# Nanobody variants against HsaB

An arginine projects from a helix near the N-terminus of HsaB, the reductase subunit of a flavin-dependent monooxygenase from Actinomycetes. It offers a binder both a positive charge and a long stem to lean on. The site continues across neighbouring strands and loops, which bear further arginines.

Target sequence: MTDTLTGTDLPELDPTLMRHVLGHFATGVVAITGIDPETGQPTGLAANSFTSVSLDPPLIAFCVAATSTSWPRVRAAGRYVVNILAAAQEPVCRQLAARGADKFQGLDWTPSPLGAPVLGECLAWIEAEPQAEHEAGDHTIVVSRVRSLHATDRDPLVFFRGRYGSLGTPR

Starting nanobody: QLQLVESGGGLVQAGGSMRLSCAASRNIKNYVVGWHRQAPGKQRELVAKIDGGETDYADSVKGRFTISRDNTKNTVYLQMNSLKVEDTAVYYCAADKDFSMDIYWGQGTQVTVSS

The predicted pose of the binder on its target:
């Protein structure tokens, strides 16, 4: 039996197909960390939707879910660190991704120049503050102004096809 | 806030079968749902996950365990057959929506497999 599509009927995209296809775009993983102004304690969230935006002025961006309970607390700090995670930091990512957990239990960190948490052993970190937010469906695109940054000589944590990995040896 | 409640655990003899249930407090159709387990002194490990019609299993349970869901009941099941003593663990239900970066966990249910 043959089905015929007429007019502008298009297949609906479901979240499973979206995750499947989008997962083929390999990414690094970041942890976005700040000091919660209400409690004075560190908190954070994980993300893989991070990108550079501009060199002049120095801008980065990341996407946060509209339903995130962690982002409002980090945003309220007014400054935060985007920690680019190293290959060995998959457990750190999983901890920051878990809801209802003590986000920072057992995590090593030191303050950035403006006092936000820099996670120990990360590959690189970027201290930033919010500049603009853009509603984008079920997420918000957060554009941030970079204030300071640092990099180390470690391998990145990679996210690919729904799985964590690391880089192979470059050729 | 999404809540997950596991049930169906208990004591079972090796070679036996058991079905775990994970009831969600709201619609989970668009979530990736997984079962994880943690034996004493071990790290929590993924056992099975379901995303739409796609399933994936840890090698240690392939052919013995089956994950399934009933979206009308907001419930995900883990059917465990041919149970072994090494399957003894606390089993946790997990659900996530945004590429594994924001995960809800249940409180767990104990499964004990006796020889």
């Amino acid at each position: 039996m043959t089905d015929t599509l007429t007019g502008t009927d298009l297949p609906e995209l479901d979240p499973t197909l979206m995750r499947h296809v989008l997962g083929h775009f390999a990414t690094g993983v970041v942890a976005i960390t700040g000091i919660d102004p209400e409690t004075g304690q560190p908190t954070g969230l994980a993300a893989n939707s991070f990108t550079s935006v501009s060199l002049d002025p120095p801008l980065i961006a990341f996407c946060v879910a509209a339903t995130s309970t962690s982002w409002p607390r980090v945003r309220a700090a007014g400054r935060y660190v985007v920690n680019i995670l190293a290959a060995a930091q998959e457990p750190v990512c999983r901890q920051l991704a878990a809801r209802g957990a003590d986000k920072f239990q057992g995590l090593d960190w030191t303050p950035s120049p403006l006092g936000a948490p820099v996670l120990g052993e990360c590959l690189a970190w970027i201290e930033a503050e919010p500049q603009a937010e853009h509603e984008a469906g079920d997420h918000t695109i957060v554009v941030s102004r970079v204030r300071s940054l640092h990099a180390t000589d470690r391998d990145p944590l990679v996210f690919f096809r729904g799985r964590y990995g690391s880089l192979g040896t470059p050729r | 806030q999404l809540q997950l409640v596991e049930s169906g655990g208990g004591l079972v003899q090796a070679g036996g079968s058991m079905r775990l249930s994970c009831a969600a407090s709201r619609n989970i159709k668009n979530y990736v749902v997984g079962w994880h387990r943690q034996a004493p002194g071990k790290q929590r490990e993924l056992v099975a996950k379901i995303d739409g019609g796609e399933t994936d299993y840890a090698d240690s349970v392939k052919g013995r365990f089956t994950i399934s869901r009933d979206n009308t009941k907001n419930t995900v099941y883990l059917q465990m057959n041919s149970l072994k003593v090494e399957d003894t663990a606390v089993y946790y239900c997990a659900a996530d929506k945004d590429f594994s970066m924001d995960i809800y966990w249940g409180q767990g249910t104990q499964v004990t497999v006796s020889s």

Every structure and binding effect here, however plausible, is a computed prediction and not a measurement. All edits are to the nanobody, and numbering runs sequentially along each chain, following no antibody scheme.

## CDR3 between helix and loop

The first design pairs E54T with F99V and is expected to hurt binding badly. In the starting nanobody, Glu54 of CDR2 rests on the target's Thr16, while Phe99 of CDR3 lies against target residues Arg19, Leu22 and Phe159. Valine may be too short to replace the ring, but the variant cannot be placed reliably, and either edit could be responsible.

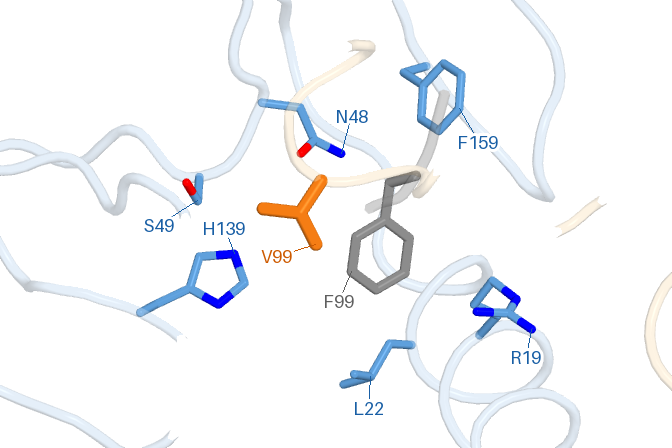
F99V overlaid on the earlier pose, with the old side chain gray, the new one orange, and target residues including Arg19, Leu22 and Phe159 blue. Each close-up shows one of several predicted models, with close polar atoms joined by dashes; the text follows the consensus of the predictions, so the two can differ.

D102I is expected to hurt severely. The binder's Asp102 forms a salt bridge with Arg99 on a target loop, which isoleucine cannot do. Losing that charge pair may be why no dependable binding mode emerges.

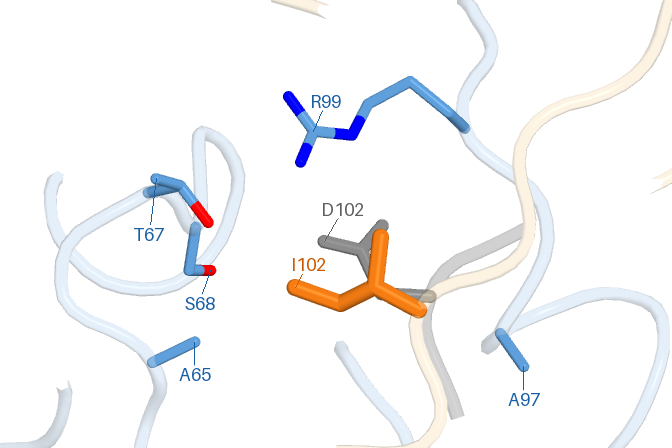
D102I beside the target's Ala97 and Arg99.

Together, K97T and F99W are expected to hurt greatly. The binder's Lys97 only grazes target Arg19, so one might suspect that tryptophan crowds the space the phenylalanine occupies. With the placement uncertain and the edits combined, this remains a guess.

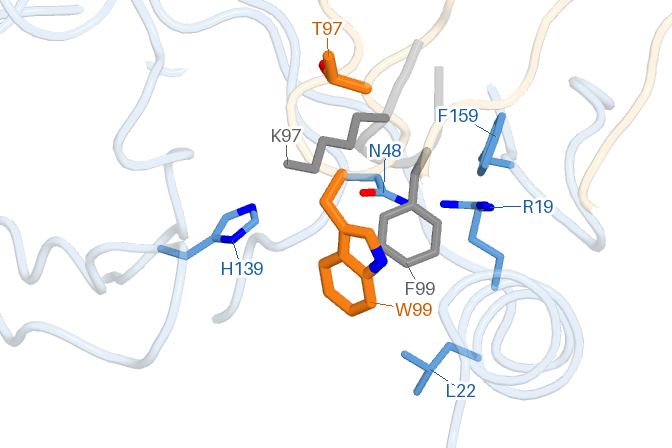
F99W and K97T overlaid on the earlier pose, near the target's Arg19, Leu22 and Phe159.

## CDR2 at the N-terminal helix

D51Y is expected to hurt by a wide margin. The binder's Asp51 sits against target Thr16, hydrogen-bonds to it and forms a salt bridge with target Arg19. Tyrosine brings bulk without charge, and the complex is no longer modelled convincingly.

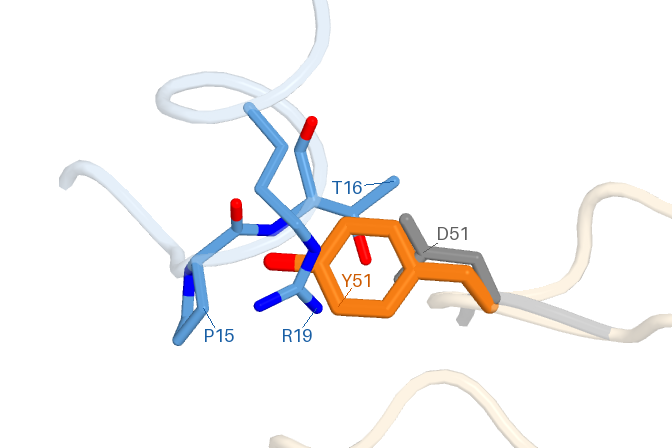
D51Y overlaid on the earlier pose, by the target's Pro15, Thr16 and Arg19.

With D51S, the expected harm is again large. Serine is small and can hydrogen-bond, yet this design also lacks a reliable placement, so bulk alone seems an insufficient explanation.

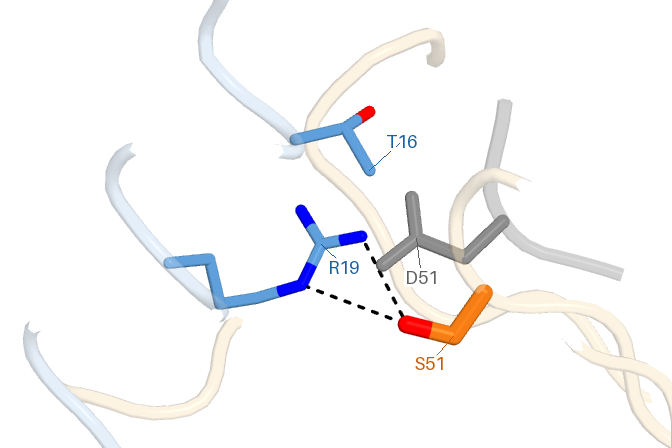
D51S next to the target's Thr16 and Arg19.

D51K is likewise expected to hurt heavily, and its binding mode is unresolved. Lysine would bring a positive charge toward the target's Arg19. All three replacements remove the carboxylate, suggesting that the salt bridge matters.

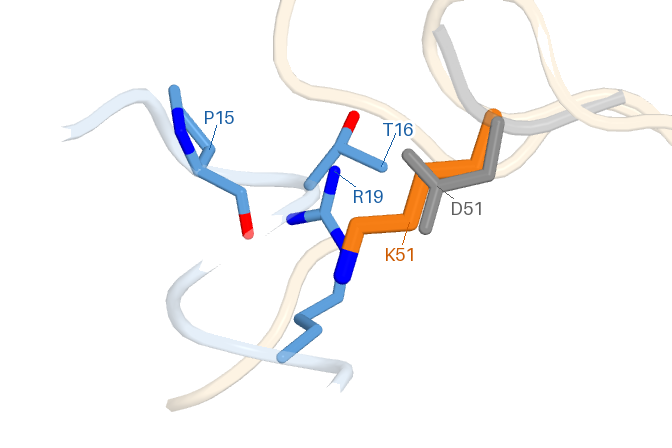
D51K overlaid on the earlier pose, facing the target's Thr16 and Arg19.

## The CDRs around the helix and Phe159

Combining F99Y with I103A is expected to hurt, leaving the start as the running best. One edit adds a hydroxyl to the ring beside target Leu22. The other trims a CDR3 residue whose backbone bonds to target Ala97 and Arg99. The variant's geometry is too uncertain to explain the loss.

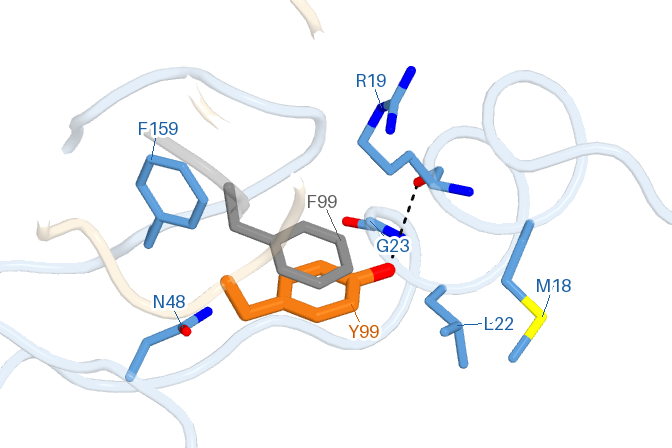
F99Y among the target's Arg19, Leu22 and Phe159.

The design with E54I and S100G is expected to help, and it becomes the running best. The binder's Ile54 keeps the contact with target Thr16 and also reaches His20. In CDR3, Ser100 rests on target Phe159, whereas glycine only brushes it. The backbone of binder Tyr57 also gains a hydrogen bond to target Arg163. Better nonpolar packing or a freer CDR3 turn could account for the gain, but the pair does not separate them.

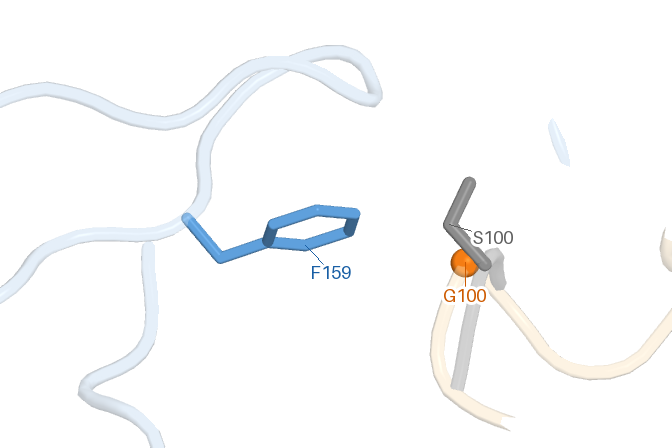
S100G beside the target's Phe159.

Adding N30W and F99Y is expected to make little difference, and neither is kept. In CDR1, Trp30 preserves asparagine's backbone hydrogen bond to target Arg19 and adds packing against Asp14 and Pro15. The binder's Tyr99 stays on target Arg19 but trades Leu22 for Phe159. Tyrosine thus appears tolerable in this setting.

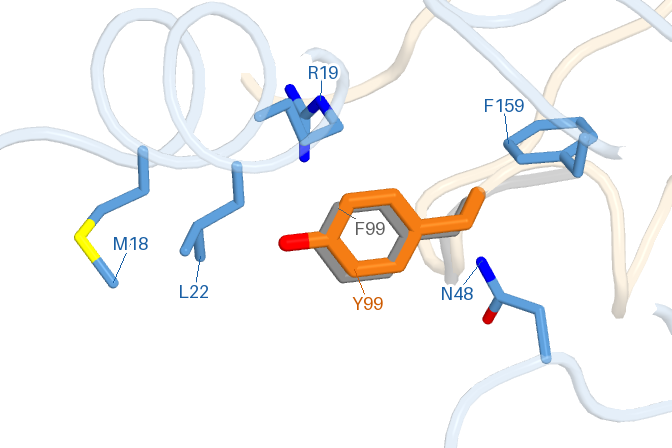
F99Y with the target's Arg19, Leu22, Asn48 and Phe159.

## CDR3 along the Arg99 loop and the adjoining pocket

Y104D is expected to help and is carried forward. The binder's Tyr104 lies along target Arg99 and hydrogen-bonds to it, while aspartate keeps the packing and makes a salt bridge. That arginine now meets both Asp102 and Asp104 of the binder, probably a better charge match. Elsewhere, binder Phe99 picks up target His139.

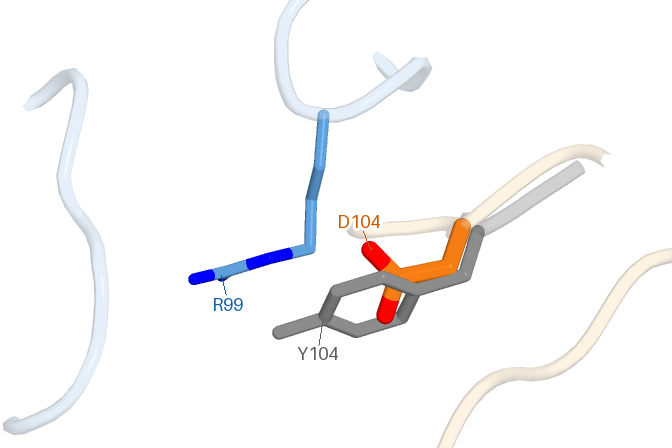
Y104D next to the target's Arg99.

I103E is expected to leave binding much as it is, so the running best stands. Like isoleucine, glutamate pairs its backbone with that of target Ala97 and Arg99, an interaction that does not use the side chain.

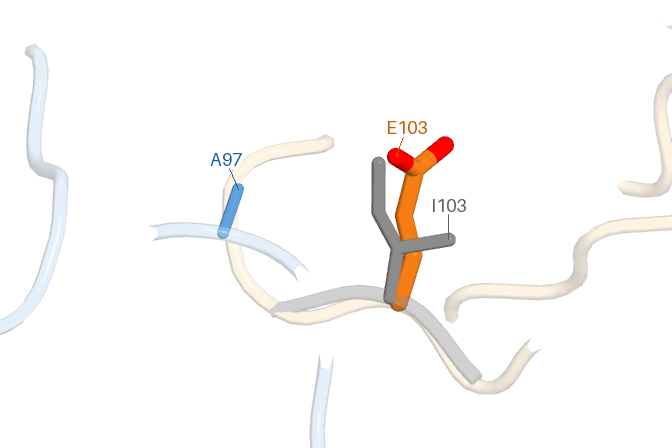
I103E near the target's Ala97.

I103A, this time alone, is expected neither to help nor to hurt, and is not retained. The same backbone bonds persist, suggesting that the side chain contributes little. Binder Asp98 gains a backbone hydrogen bond to target Arg19, while binder Lys49 loses its bond to target Gly162.

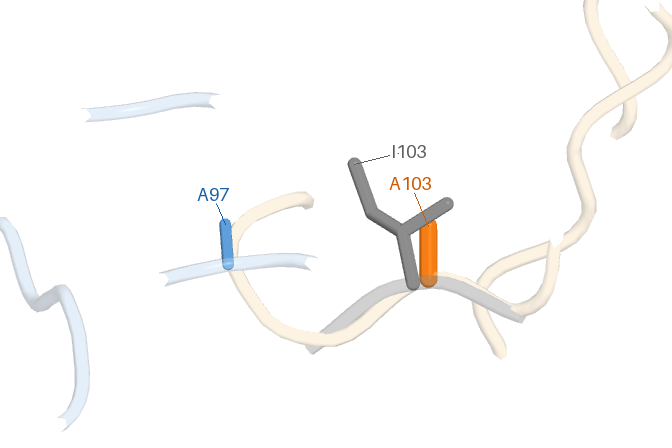
I103A near the target's Ala97.

M101I is expected to hurt sharply. The binder's Met101 reaches into a pocket lined by the target's Val29, Ala46, Ala47, Asn48, Cys93 and Phe159. Isoleucine holds on to only the alanines, and binder Phe99 loses target His139. A shorter, branched chain probably cannot fill the space as flexible methionine does, and new backbone hydrogen bonds nearby do not compensate.

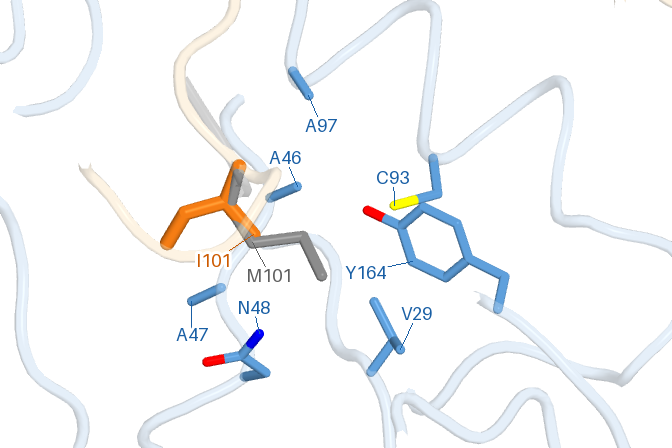
M101I among the target's Val29, Ala46, Ala47, Asn48 and Cys93.

## Around His20 and the arginines

I54V is expected to hurt. Valine, one carbon smaller, still meets the target's Thr16 but no longer reaches His20, and binder Phe99 slips off target Arg19. Reach along the helix seems to count here, and isoleucine stays.

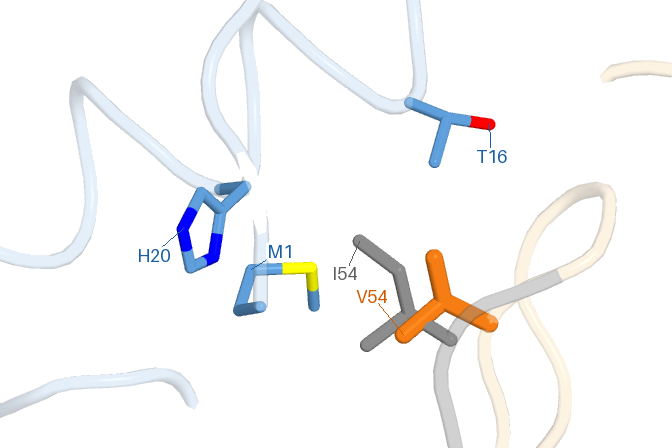
I54V by the target's Thr16 and His20.

For D102K, the expectation is that it hurts a great deal. Lysine finds hydrogen bonds to target Thr67, but replaces the salt bridge to target Arg99 with a close approach of like charges. Binder Phe99 also loses target Arg19. Taken with D102I, this points to a need for negative charge at the position.

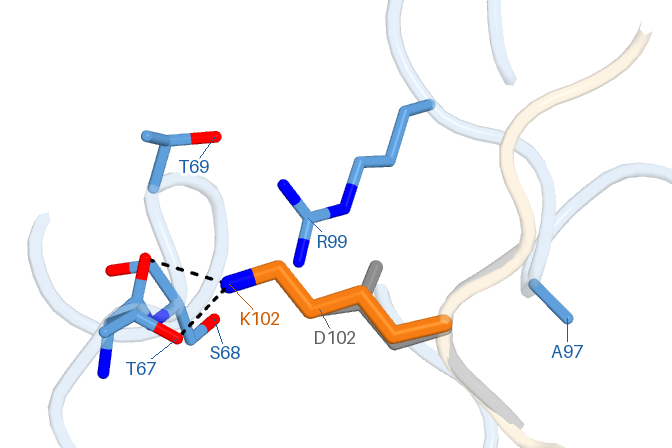
D102K near the target's Thr67 and Arg99.

V32Q is expected to help, and it joins the running best. This CDR1 position leans on target Arg19 as either valine or glutamine, so its own contacts do not explain the gain. Binder Asp98 acquires a backbone hydrogen bond to that arginine, but the same bond appears with I103A without net benefit.

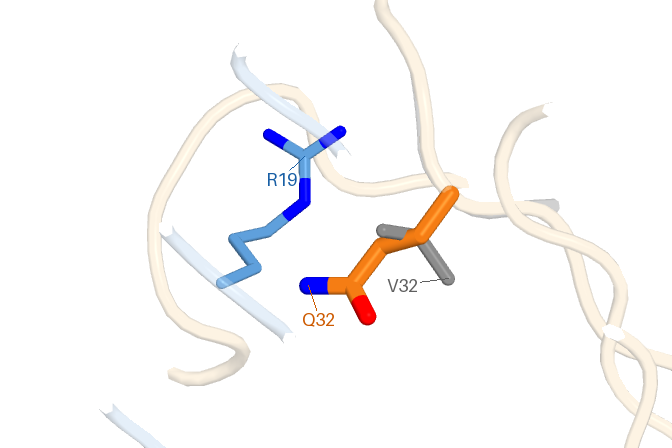
V32Q beside the target's Arg19.

D56Y is expected to be roughly neutral and is left out. In CDR2, Asp56 forms a salt bridge with target Arg163. Tyrosine lies against the arginine instead, and binder Tyr57 loses its backbone bond to it. Ring packing may offset the missing polar interactions.

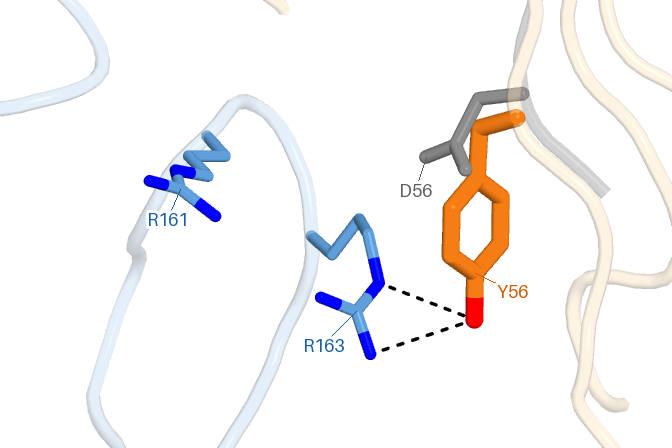
D56Y with the target's Arg161 and Arg163.

F99D is expected to hurt. The binder's phenylalanine nestles against target Arg19, Leu22 and His139, whereas aspartate merely skims Asn48 and Phe159. Binder Met101 also loses target Cys93. Despite the nearby arginine, this spot seems to prefer a ring to a negative charge.

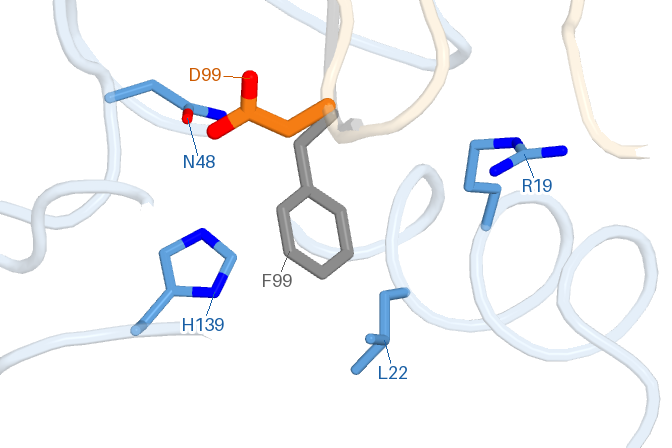
F99D among the target's Arg19, Leu22, Asn48 and His139.

## The whole interface

The best design overall carries V32Q, E54I, S100G and Y104D, and is predicted to bind far better than the start.

Final sequence: QLQLVESGGGLVQAGGSMRLSCAASRNIKNYQVGWHRQAPGKQRELVAKIDGGITDYADSVKGRFTISRDNTKNTVYLQMNSLKVEDTAVYYCAADKDFGMDIDWGQGTQVTVSS

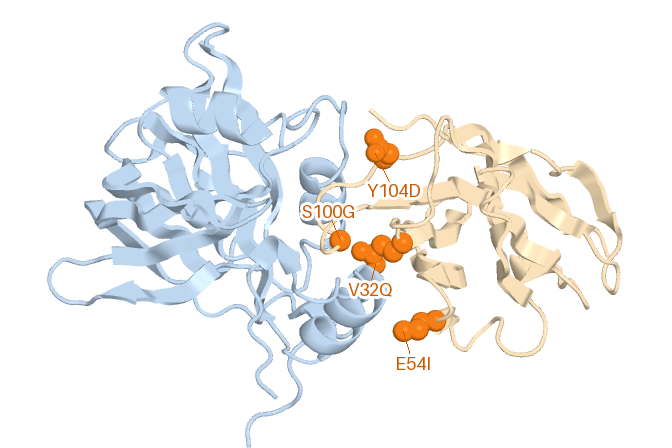
The final complex, with the target pale blue, the binder pale orange, and side chains that differ from the start as orange spheres.

The predictions favor a binder that meets the target's Arg19 with Asp51, and its Arg99 with Asp102 and Asp104. They also favor a long, flexible, nonpolar methionine at binder position 101, a phenylalanine-sized ring at 99, and isoleucine at 54 to span the target's Thr16 and His20. Glutamine is preferred to valine at binder position 32, while glycine at 100 is supported only as part of a pair.

Binder position 103 works through its backbone and accepts varied side chains, and 56 takes either aspartate or tyrosine. The changes to avoid, according to these predictions, are removing or reversing the charge at 51 or 102, shortening the side chain at 54 or 101, and exchanging the ring at 99 for a small residue.